Designing a nanobody against a bacterial ParB/Sulfiredoxin domain-containing protein

The target, a ParB/Sulfiredoxin domain-containing protein or one domain of it: MSDPLKPLHSDTSLVKSKLEYFSSLSDGALKASLQPGQKDSLKARPDGTLLDGHHRIAILRSRGVDVDALPREIIAKN

The starting nanobody: QVQLVESGGGSVQAGGSLRLSCAASGTTLDDWSVGWFRQAPGKEREGVAALEGLIGSTYYADSVKGRFTVSLDNAKNTVYLQMNSLKPEDTALYYCAASEGVSDNPFFPGRYDYWGQGTQVTVSA

The predicted pose of the binder on its target:
């Protein structure tokens, strides 16, 4: 069971130039870049707190993708 | 083979300035993600500044914003970290790191394939 992803910071803190870059990519390309094993894989705490992937997740969510179902790497503290 | 070599570290009084260099060989950095990280004794390694070559953007940790500037000299294939208004809290071993692609979070160390050996910065009160 995967907890819903929750941003560490609000979406308004996202970097505009990165949003522009990633928004130019297809859902398929974004999802592929988030896969576990990729250098920029989707990374979250066990409780769903986003550690890496916030820009891409924000874009996919706005496109109607069920981002909470995407595979993620779990980064436990210590 | 890609290699990164830092230089420019040293000791300085609080309020002073230093410029760190990260010279790359084996690739050109102009479209790469390059990050500067630091680690003080007893602390976790933290991201300080980053440059995304492909999109021409720079990023800074809140603790250094307005004081540090990252830049790339394409002719020298060297990334710089200009550190102004240095504080004792900036004392750390500073590393440069680089990898292809545009990062989502440039301060996550695991996204970088190549690392320098580090250069020490010591800021005395």
């Amino acid at each position: 069971m995967s907890d819903p992803l929750k941003p560490l910071h609000s979406d308004t803190s996202l970097v505009k130039s990165k949003l522009e870059y990633f928004s130019s990519l297809s859902d398929g390309a974004l999802k592929a870049s988030l896969q576990p094993g990729q250098k920029d894989s989707l990374k979250a705490r066990p409780d769903g707190t986003l550690l890496d992937g916030h820009h891409r997740i924000a874009i996919l969510r706005s496109r109607g993708v069920d981002v909470d179902a995407l595979p993620r790497e779990i980064i436990a503290k210590n | 083979q890609v290699q990164l070599v830092e230089s420019g570290g040293g000791s300085v009084q609080a309020g002073g300035s230093l410029r760190l260099s990260c010279a790359a060989s084996g690739t050109t950095l102009d479209d790469w993600s390059v990050g500067w990280f630091r680690q003080a004794p007893g602390k976790e390694r933290e991201g300080v500044a980053a440059l995304e070559g492909l999109i021409g953007s720079t990023y800074y940790a809140d603790s250094v914003k307005g004081r540090f500037t990252v830049s790339l000299d394409n002719a020298k294939n060297t990334v710089y970290l200009q550190m102004n208004s240095l504080k004792p809290e900036d004392t750390a071993l500073y590393y440069c790191a680089a990898s292809e692609g545009v990062s989502d979070n440039p301060f996550f160390p695991g996204r970088y394939d190549y690392w320098g050996q580090g250069t020490q910065v010591t800021v005395s009160a």

The site combines target helices bearing Ser17, Lys18, Tyr21, Phe22 and His54 through Arg56 with loops bearing Lys39, Asp40, Leu51 and Asp52, and a strand bearing Lys43. The binder meets it with its CDR2 and CDR3 loops. Numbering is sequential along each chain and follows no antibody scheme.

Every structure and verdict here comes from prediction, and none has been measured. Each step makes one or more swaps in the binder and is compared with the parent, the best design so far.

In CDR3, Phe108 rests against the target's Lys43 and Leu51. What does Phe108 to Leu do?

It scores below the parent and is dropped. Leucine touches target Asp52 instead, and some contacts with target Lys18 and Phe22 disappear elsewhere. The smaller side chain probably cannot span the surface that the ring covers.

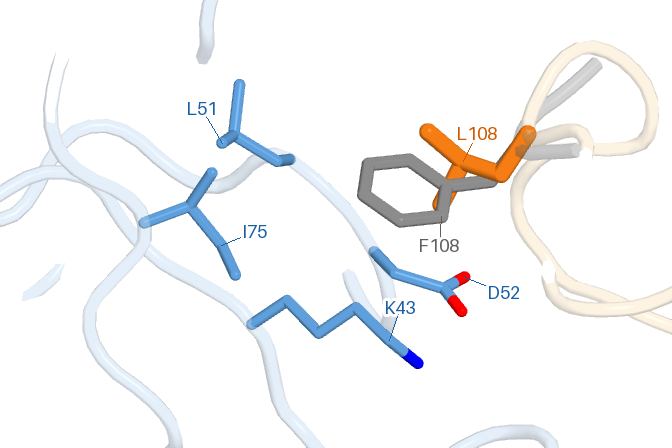
Phe108 to Leu, with the old side chain gray, the new one orange and target residues Lys43, Leu51, Asp52 and Ile75 blue. Each close-up shows one of several predicted models, with close polar atoms joined by dashes; some don't hold up in repeat predictions, and the text doesn't count them.

Ser99 and Ser103, also in CDR3, hydrogen-bond to target Lys39 and Lys18 respectively. How do Ser99 to Tyr and Ser103 to Asp fare together with Phe108 to Tyr?

The trio comes out far behind in the prediction, and the parent stays. No reliable binding arrangement emerges, so contacts cannot say which swap is responsible.

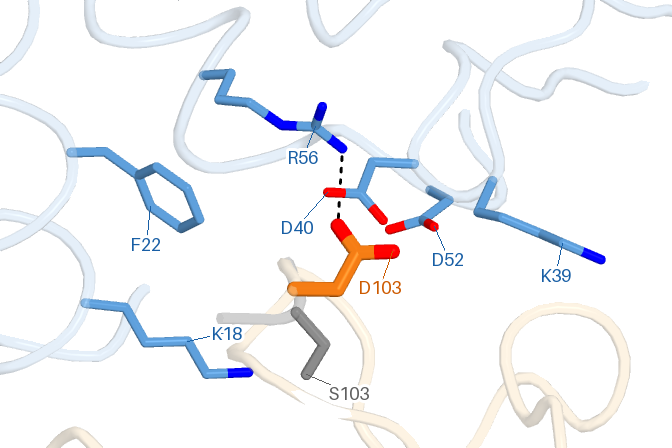
Ser103 to Asp, with target residues including Lys18, Lys39, Asp40 and Asp52.

Gly110 in CDR3 has no lasting contact with the target. Does Gly110 to Glu matter?

The swap is computed to be favorable and is carried forward. Glutamate finds no steady partner on the target either, which leaves the gain unexplained by contacts.

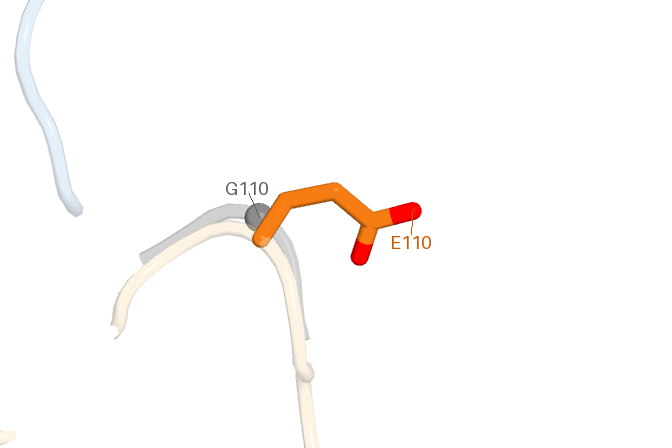
Gly110 to Glu, with no target residue near enough to draw.

In CDR3, Val102 lies against target Tyr21 and Phe22, while Asp104 hydrogen-bonds to target His55 and Arg56 and forms a salt bridge with the latter. What follows from Val102 to Arg with Asp104 to Phe?

The pair is far inferior by the score and is discarded. The binder can no longer be placed with confidence. A phenyl ring cannot reproduce aspartate's polar bonds, and arginine brings charge to an aromatic patch, so either could be at fault.

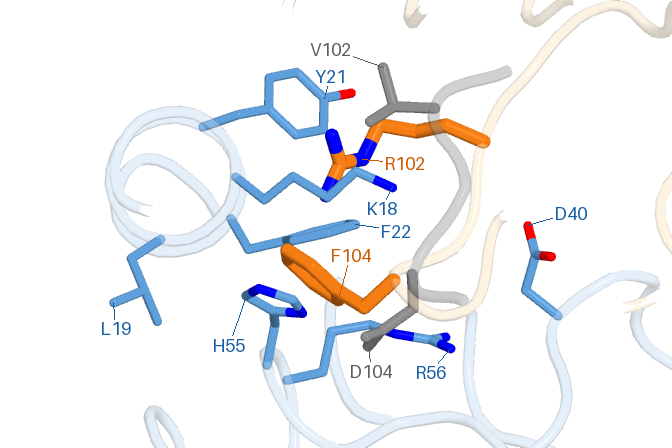
Asp104 to Phe and Val102 to Arg, laid onto the earlier design's pose, near target Tyr21, Phe22, His55 and Arg56.

What if Asp104 to Met, at that same polar site, accompanies Phe108 to Leu, beside target Lys43 and Leu51?

This scores far below the parent, which stands. Again the modelled placement is uncertain. Leucine was already unfavorable alone, and losing the aspartate's charge and hydrogen bonds plausibly adds to the cost.

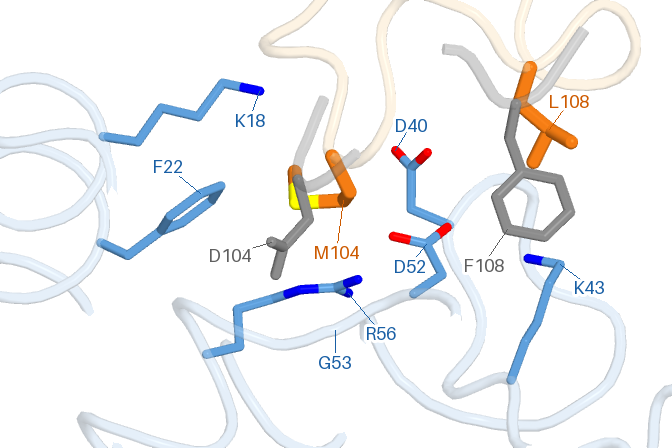
Asp104 to Met and Phe108 to Leu, with target residues including Phe22, Lys43, Asp52 and Arg56.

Ser103 bonds to target Lys18 through both side chain and backbone, Pro106 only grazes that lysine, and Phe108 covers target Lys43 and Leu51. How does CDR3 respond to Ser103 to Leu, Pro106 to Asp and Phe108 to Leu?

The combination comes out ahead in the prediction and becomes the parent. Leu103 keeps the backbone bond, Asp106 forms a salt bridge with target Lys18, and Leu108 meets target Asp52. A new polar partner for the lysine may help, but the swaps arrive together and none can claim the gain.

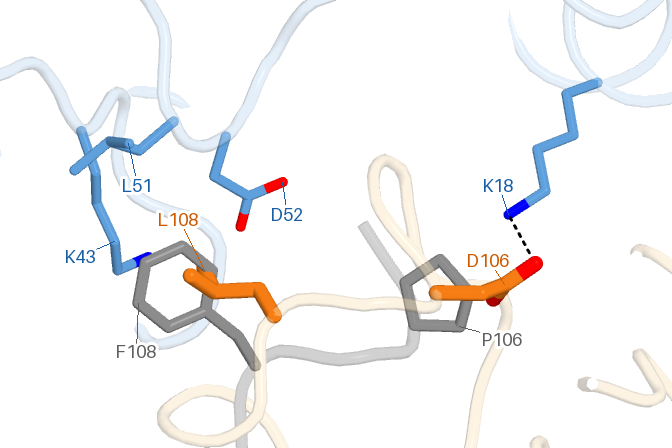
Phe108 to Leu and Pro106 to Asp, with target Lys18, Lys43, Leu51 and Asp52.

Leu54 in CDR2 brushes target Tyr21, and Arg111 in CDR3 lies along target Lys39 while pairing with Asp40. What comes of Leu54 to Tyr with Arg111 to Lys?

The result is computed to be unfavorable and is set aside. Tyr54 settles against target Tyr21, and Lys111 bridges to target Asp40 and Asp52 but approaches the positive Lys43. CDR2 also loses contacts with target Ser17. These costs may outweigh the additions, though neither swap is tested alone.

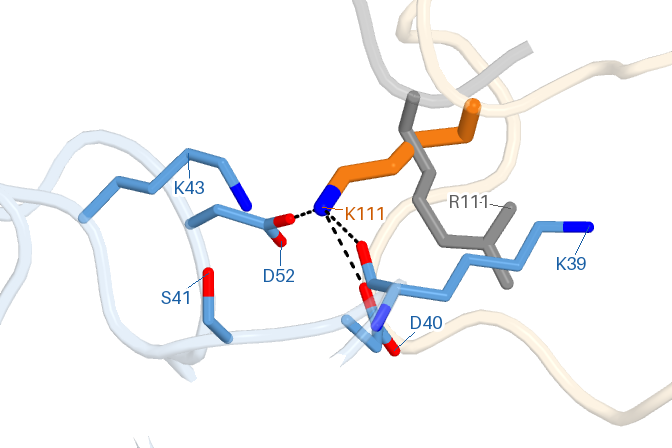
Arg111 to Lys, with target Lys39, Asp40, Ser41, Lys43 and Asp52.

Leu103 holds target Lys18 only through its backbone. What is the effect of Leu103 to Glu?

It falls far behind in the prediction, so leucine stays. The backbone bond survives, but the new carboxylate sits close to target Asp40, and repulsion between the two acids is a likely cause.

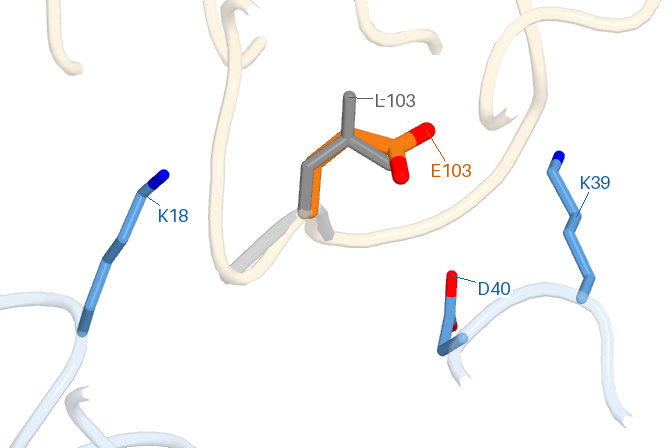
Leu103 to Glu, with target Lys18, Lys39 and Asp40.

Arg111 still contacts target Lys39 and Asp40. How does Arg111 to His compare?

By the score it is far inferior, and arginine is retained. Histidine hydrogen-bonds to target Lys43 and Asp52 but gives up the salt bridge, while the binder's Asn105 loses its hold on target Leu51 and Asp52. A shorter, mostly neutral side chain seems a poor substitute here.

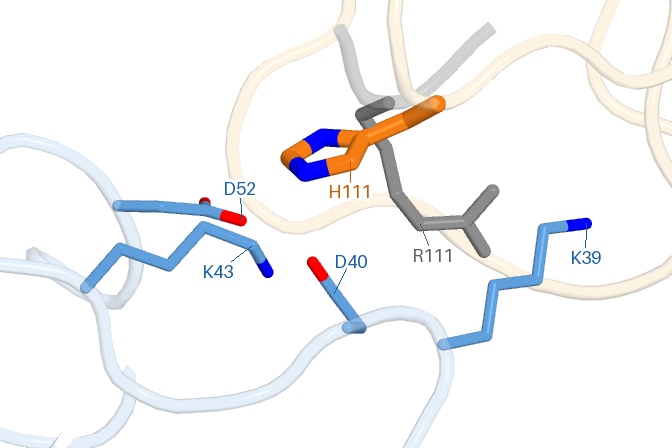
Arg111 to His, with target Lys39, Asp40, Lys43 and Asp52.

Asp106 makes a salt bridge with target Lys18. What happens with its neutral counterpart, in Asp106 to Asn?

The variant scores about level with the parent, which is kept. Asparagine hydrogen-bonds to the same lysine, although CDR2 loses its hydrogen bonds to target Ser17. A polar partner may be enough at this position, even without a charge.

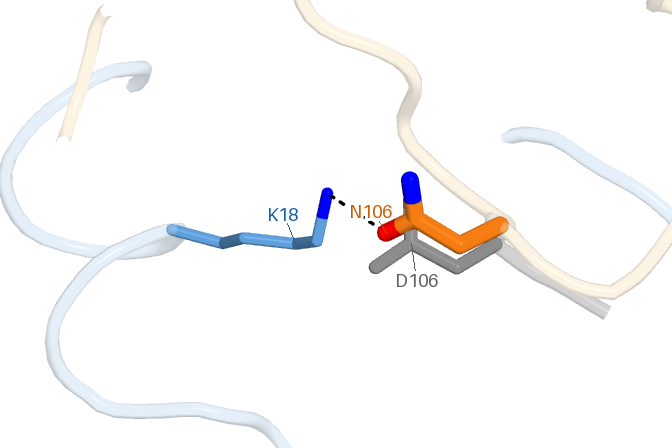
Asp106 to Asn, beside target Lys18.

Leu103 has its backbone bond to target Lys18, and Leu108 touches target Asp52. Where do Leu103 to Tyr and Leu108 to Phe lead?

Together they are computed to be strongly unfavorable, and neither is kept. Phe108 returns to target Lys43 and Leu51. Tyr103 reaches target Lys39 and Asp40, while the binder's Arg111 loses its packing against that lysine. Since phenylalanine beat leucine in the earlier single swap, suspicion falls on tyrosine crowding the arginine's site.

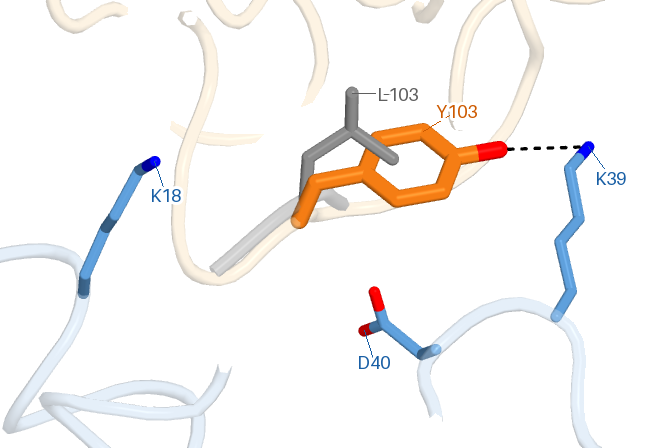
Leu103 to Tyr, with target Lys18, Lys39 and Asp40.

The binder's Glu52, in CDR2, leans on target Lys18 and forms a salt bridge with it. What about Glu52 to Thr, paired with Leu108 to Phe beside the target's Asp52?

This design is superior by the score and takes over as parent. Thr52 hardly reaches the lysine, and CDR2 sheds other contacts, but Phe108 now spans target Lys43, Leu51 and Asp52. That agrees with the earlier preference for the ring, though whether threonine helps or is merely tolerated remains open.

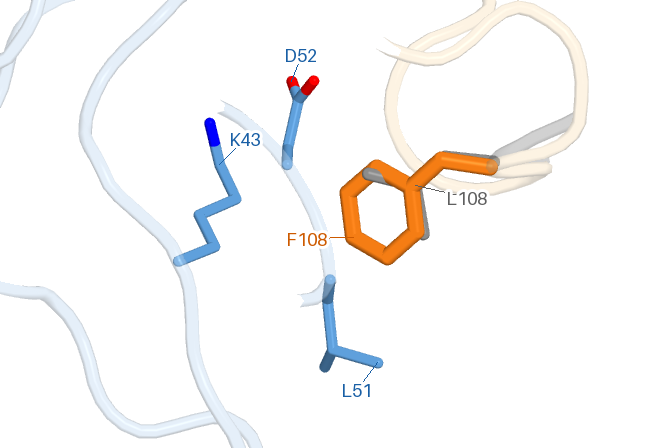
Leu108 to Phe, with target Lys43, Leu51 and Asp52.

With Phe108 on that patch and Arg111 at target Lys39 and Asp40, how do Phe108 to Trp and Arg111 to Tyr perform?

They score far below the parent and are dropped. Tryptophan touches target Lys43 and Leu51 but not Asp52. Tyrosine contacts target Lys39 and Lys43 but cannot form the salt bridge to Asp40. That loss echoes the histidine variant, although tryptophan may share the blame.

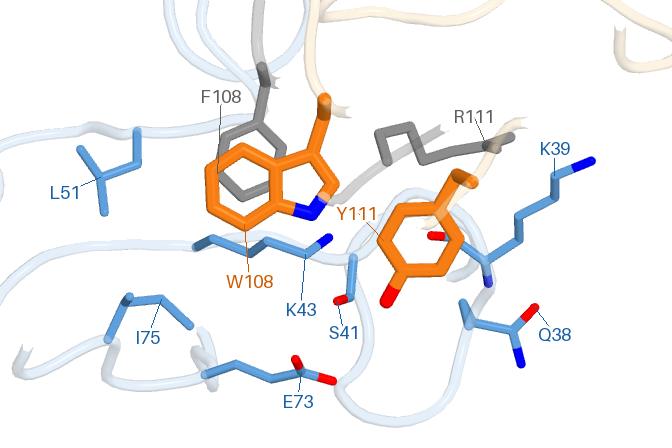
Arg111 to Tyr and Phe108 to Trp, with target residues including Lys39, Lys43 and Leu51.

Ser57 in CDR2 now makes only glancing contact with target Ser17. What does Ser57 to Asp change?

The prediction is essentially a tie, and serine stays. Aspartate sits against target Ser17 and hydrogen-bonds to it. The bond may only repay the cost of drawing a charged group away from water.

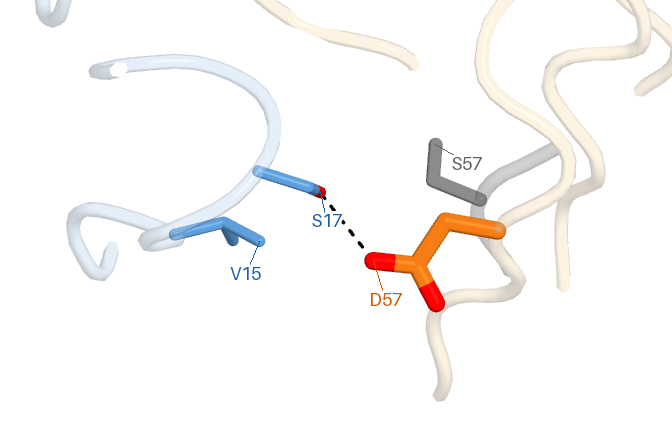
Ser57 to Asp, with target Val15 and Ser17.

Asp104 bonds to the target backbone from His54 through Arg56, Leu103 bonds to target Lys18, and Glu110 has no steady partner. What results from Leu103 to Ser, Asp104 to Glu and Glu110 to Ser?

The set comes out far behind in the prediction and is discarded. Ser103 keeps the backbone bond, Glu104 retains most of aspartate's contacts, and Ser110 remains free of the target. The contacts do not explain so large a drop or single out a swap.

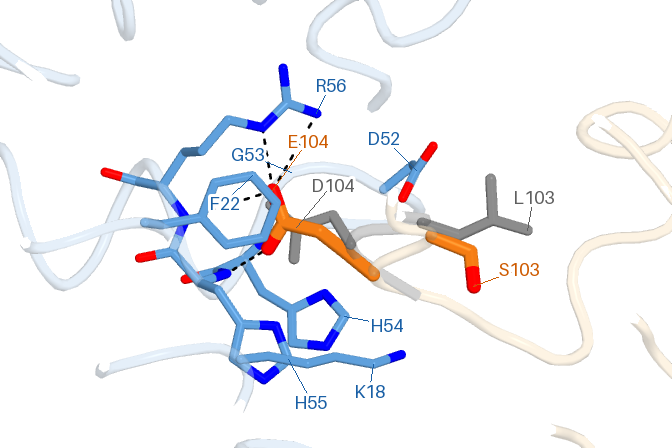
Asp104 to Glu and Leu103 to Ser, with target residues including Lys18, His54, His55 and Arg56.

Glu100 in CDR3 makes no persistent target contact. Does reversing its charge, Glu100 to Lys, make a difference?

The swap is computed to be roughly neutral, and the parent is unchanged. Lysine does not engage the target either, which probably explains why the charge matters little here.

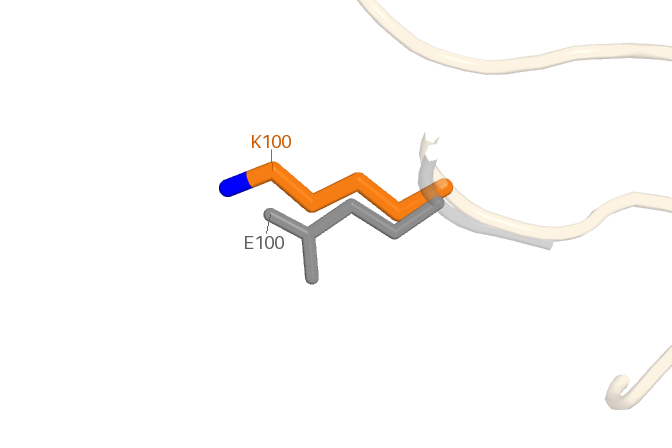
Glu100 to Lys, with no target residue within drawing range.

Val102 sits against the rings of target Tyr21 and Phe22. How does Val102 to Phe turn out?

It is inferior by the score, so valine remains. Phenylalanine touches both rings and target Lys18, but the binder's Ile55 loses contact with target Lys18 and Tyr21. The larger side chain appears to gain its room at CDR2's expense.

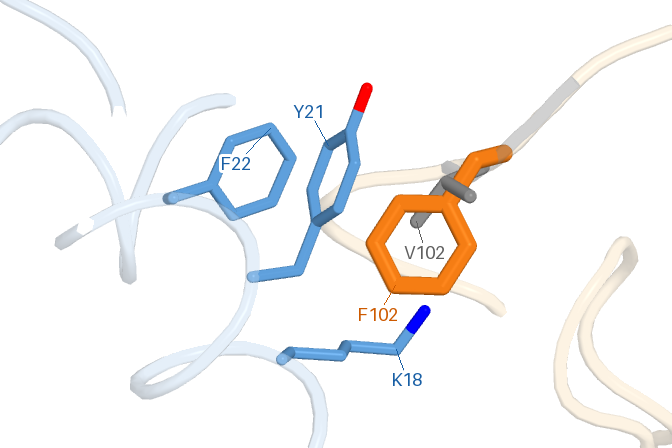
Val102 to Phe, with target Lys18, Tyr21 and Phe22.

The best design overall carries Glu52 to Thr, Ser103 to Leu, Pro106 to Asp and Gly110 to Glu, with Phe108 restored. It scores far above the starting nanobody, and its interface is predicted with confidence.

Its sequence: QVQLVESGGGSVQAGGSLRLSCAASGTTLDDWSVGWFRQAPGKEREGVAALTGLIGSTYYADSVKGRFTVSLDNAKNTVYLQMNSLKPEDTALYYCAASEGVLDNDFFPERYDYWGQGTQVTVSA

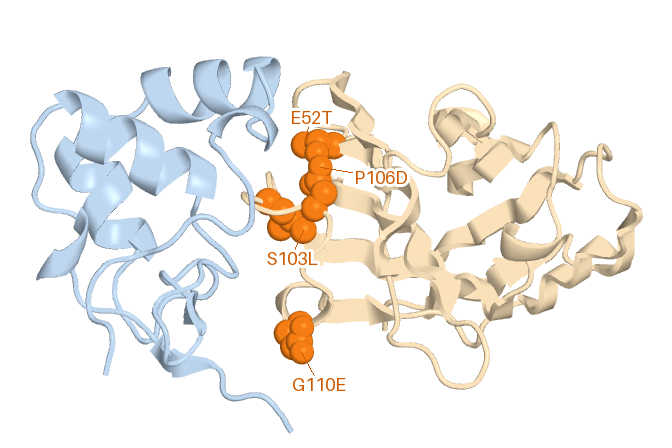
The whole final complex, with the target pale blue, the binder pale orange and the side chains that differ from the start as orange spheres.

The predictions favor a binder whose CDR3 carries most of the interface. At its center, Asp104 bonds to the target's His54 through Arg56, and every design replacing it falls far behind, though always with other swaps present. Asn105 holds target Leu51 and Asp52, while Arg111 and Asp113 pair with target Asp40 and Lys39 respectively. At binder position 106, aspartate and asparagine serve about equally as partners for target Lys18. Glutamate is preferred to glycine at 110, for reasons the contacts do not reveal.

Around these polar bonds, the predictions favor closely fitted hydrophobic groups: phenylalanine at 108 across target Lys43, Leu51 and Asp52, and a compact valine at 102 that leaves room for the binder's Ile55 beside target Tyr21. They disfavor an acid at binder position 103, probably a bulky ring there too, a larger residue at 102, and the tested replacements for Arg111. Extra contacts alone do not improve predicted binding, so a new side chain should be judged also by what it displaces and which charges it approaches.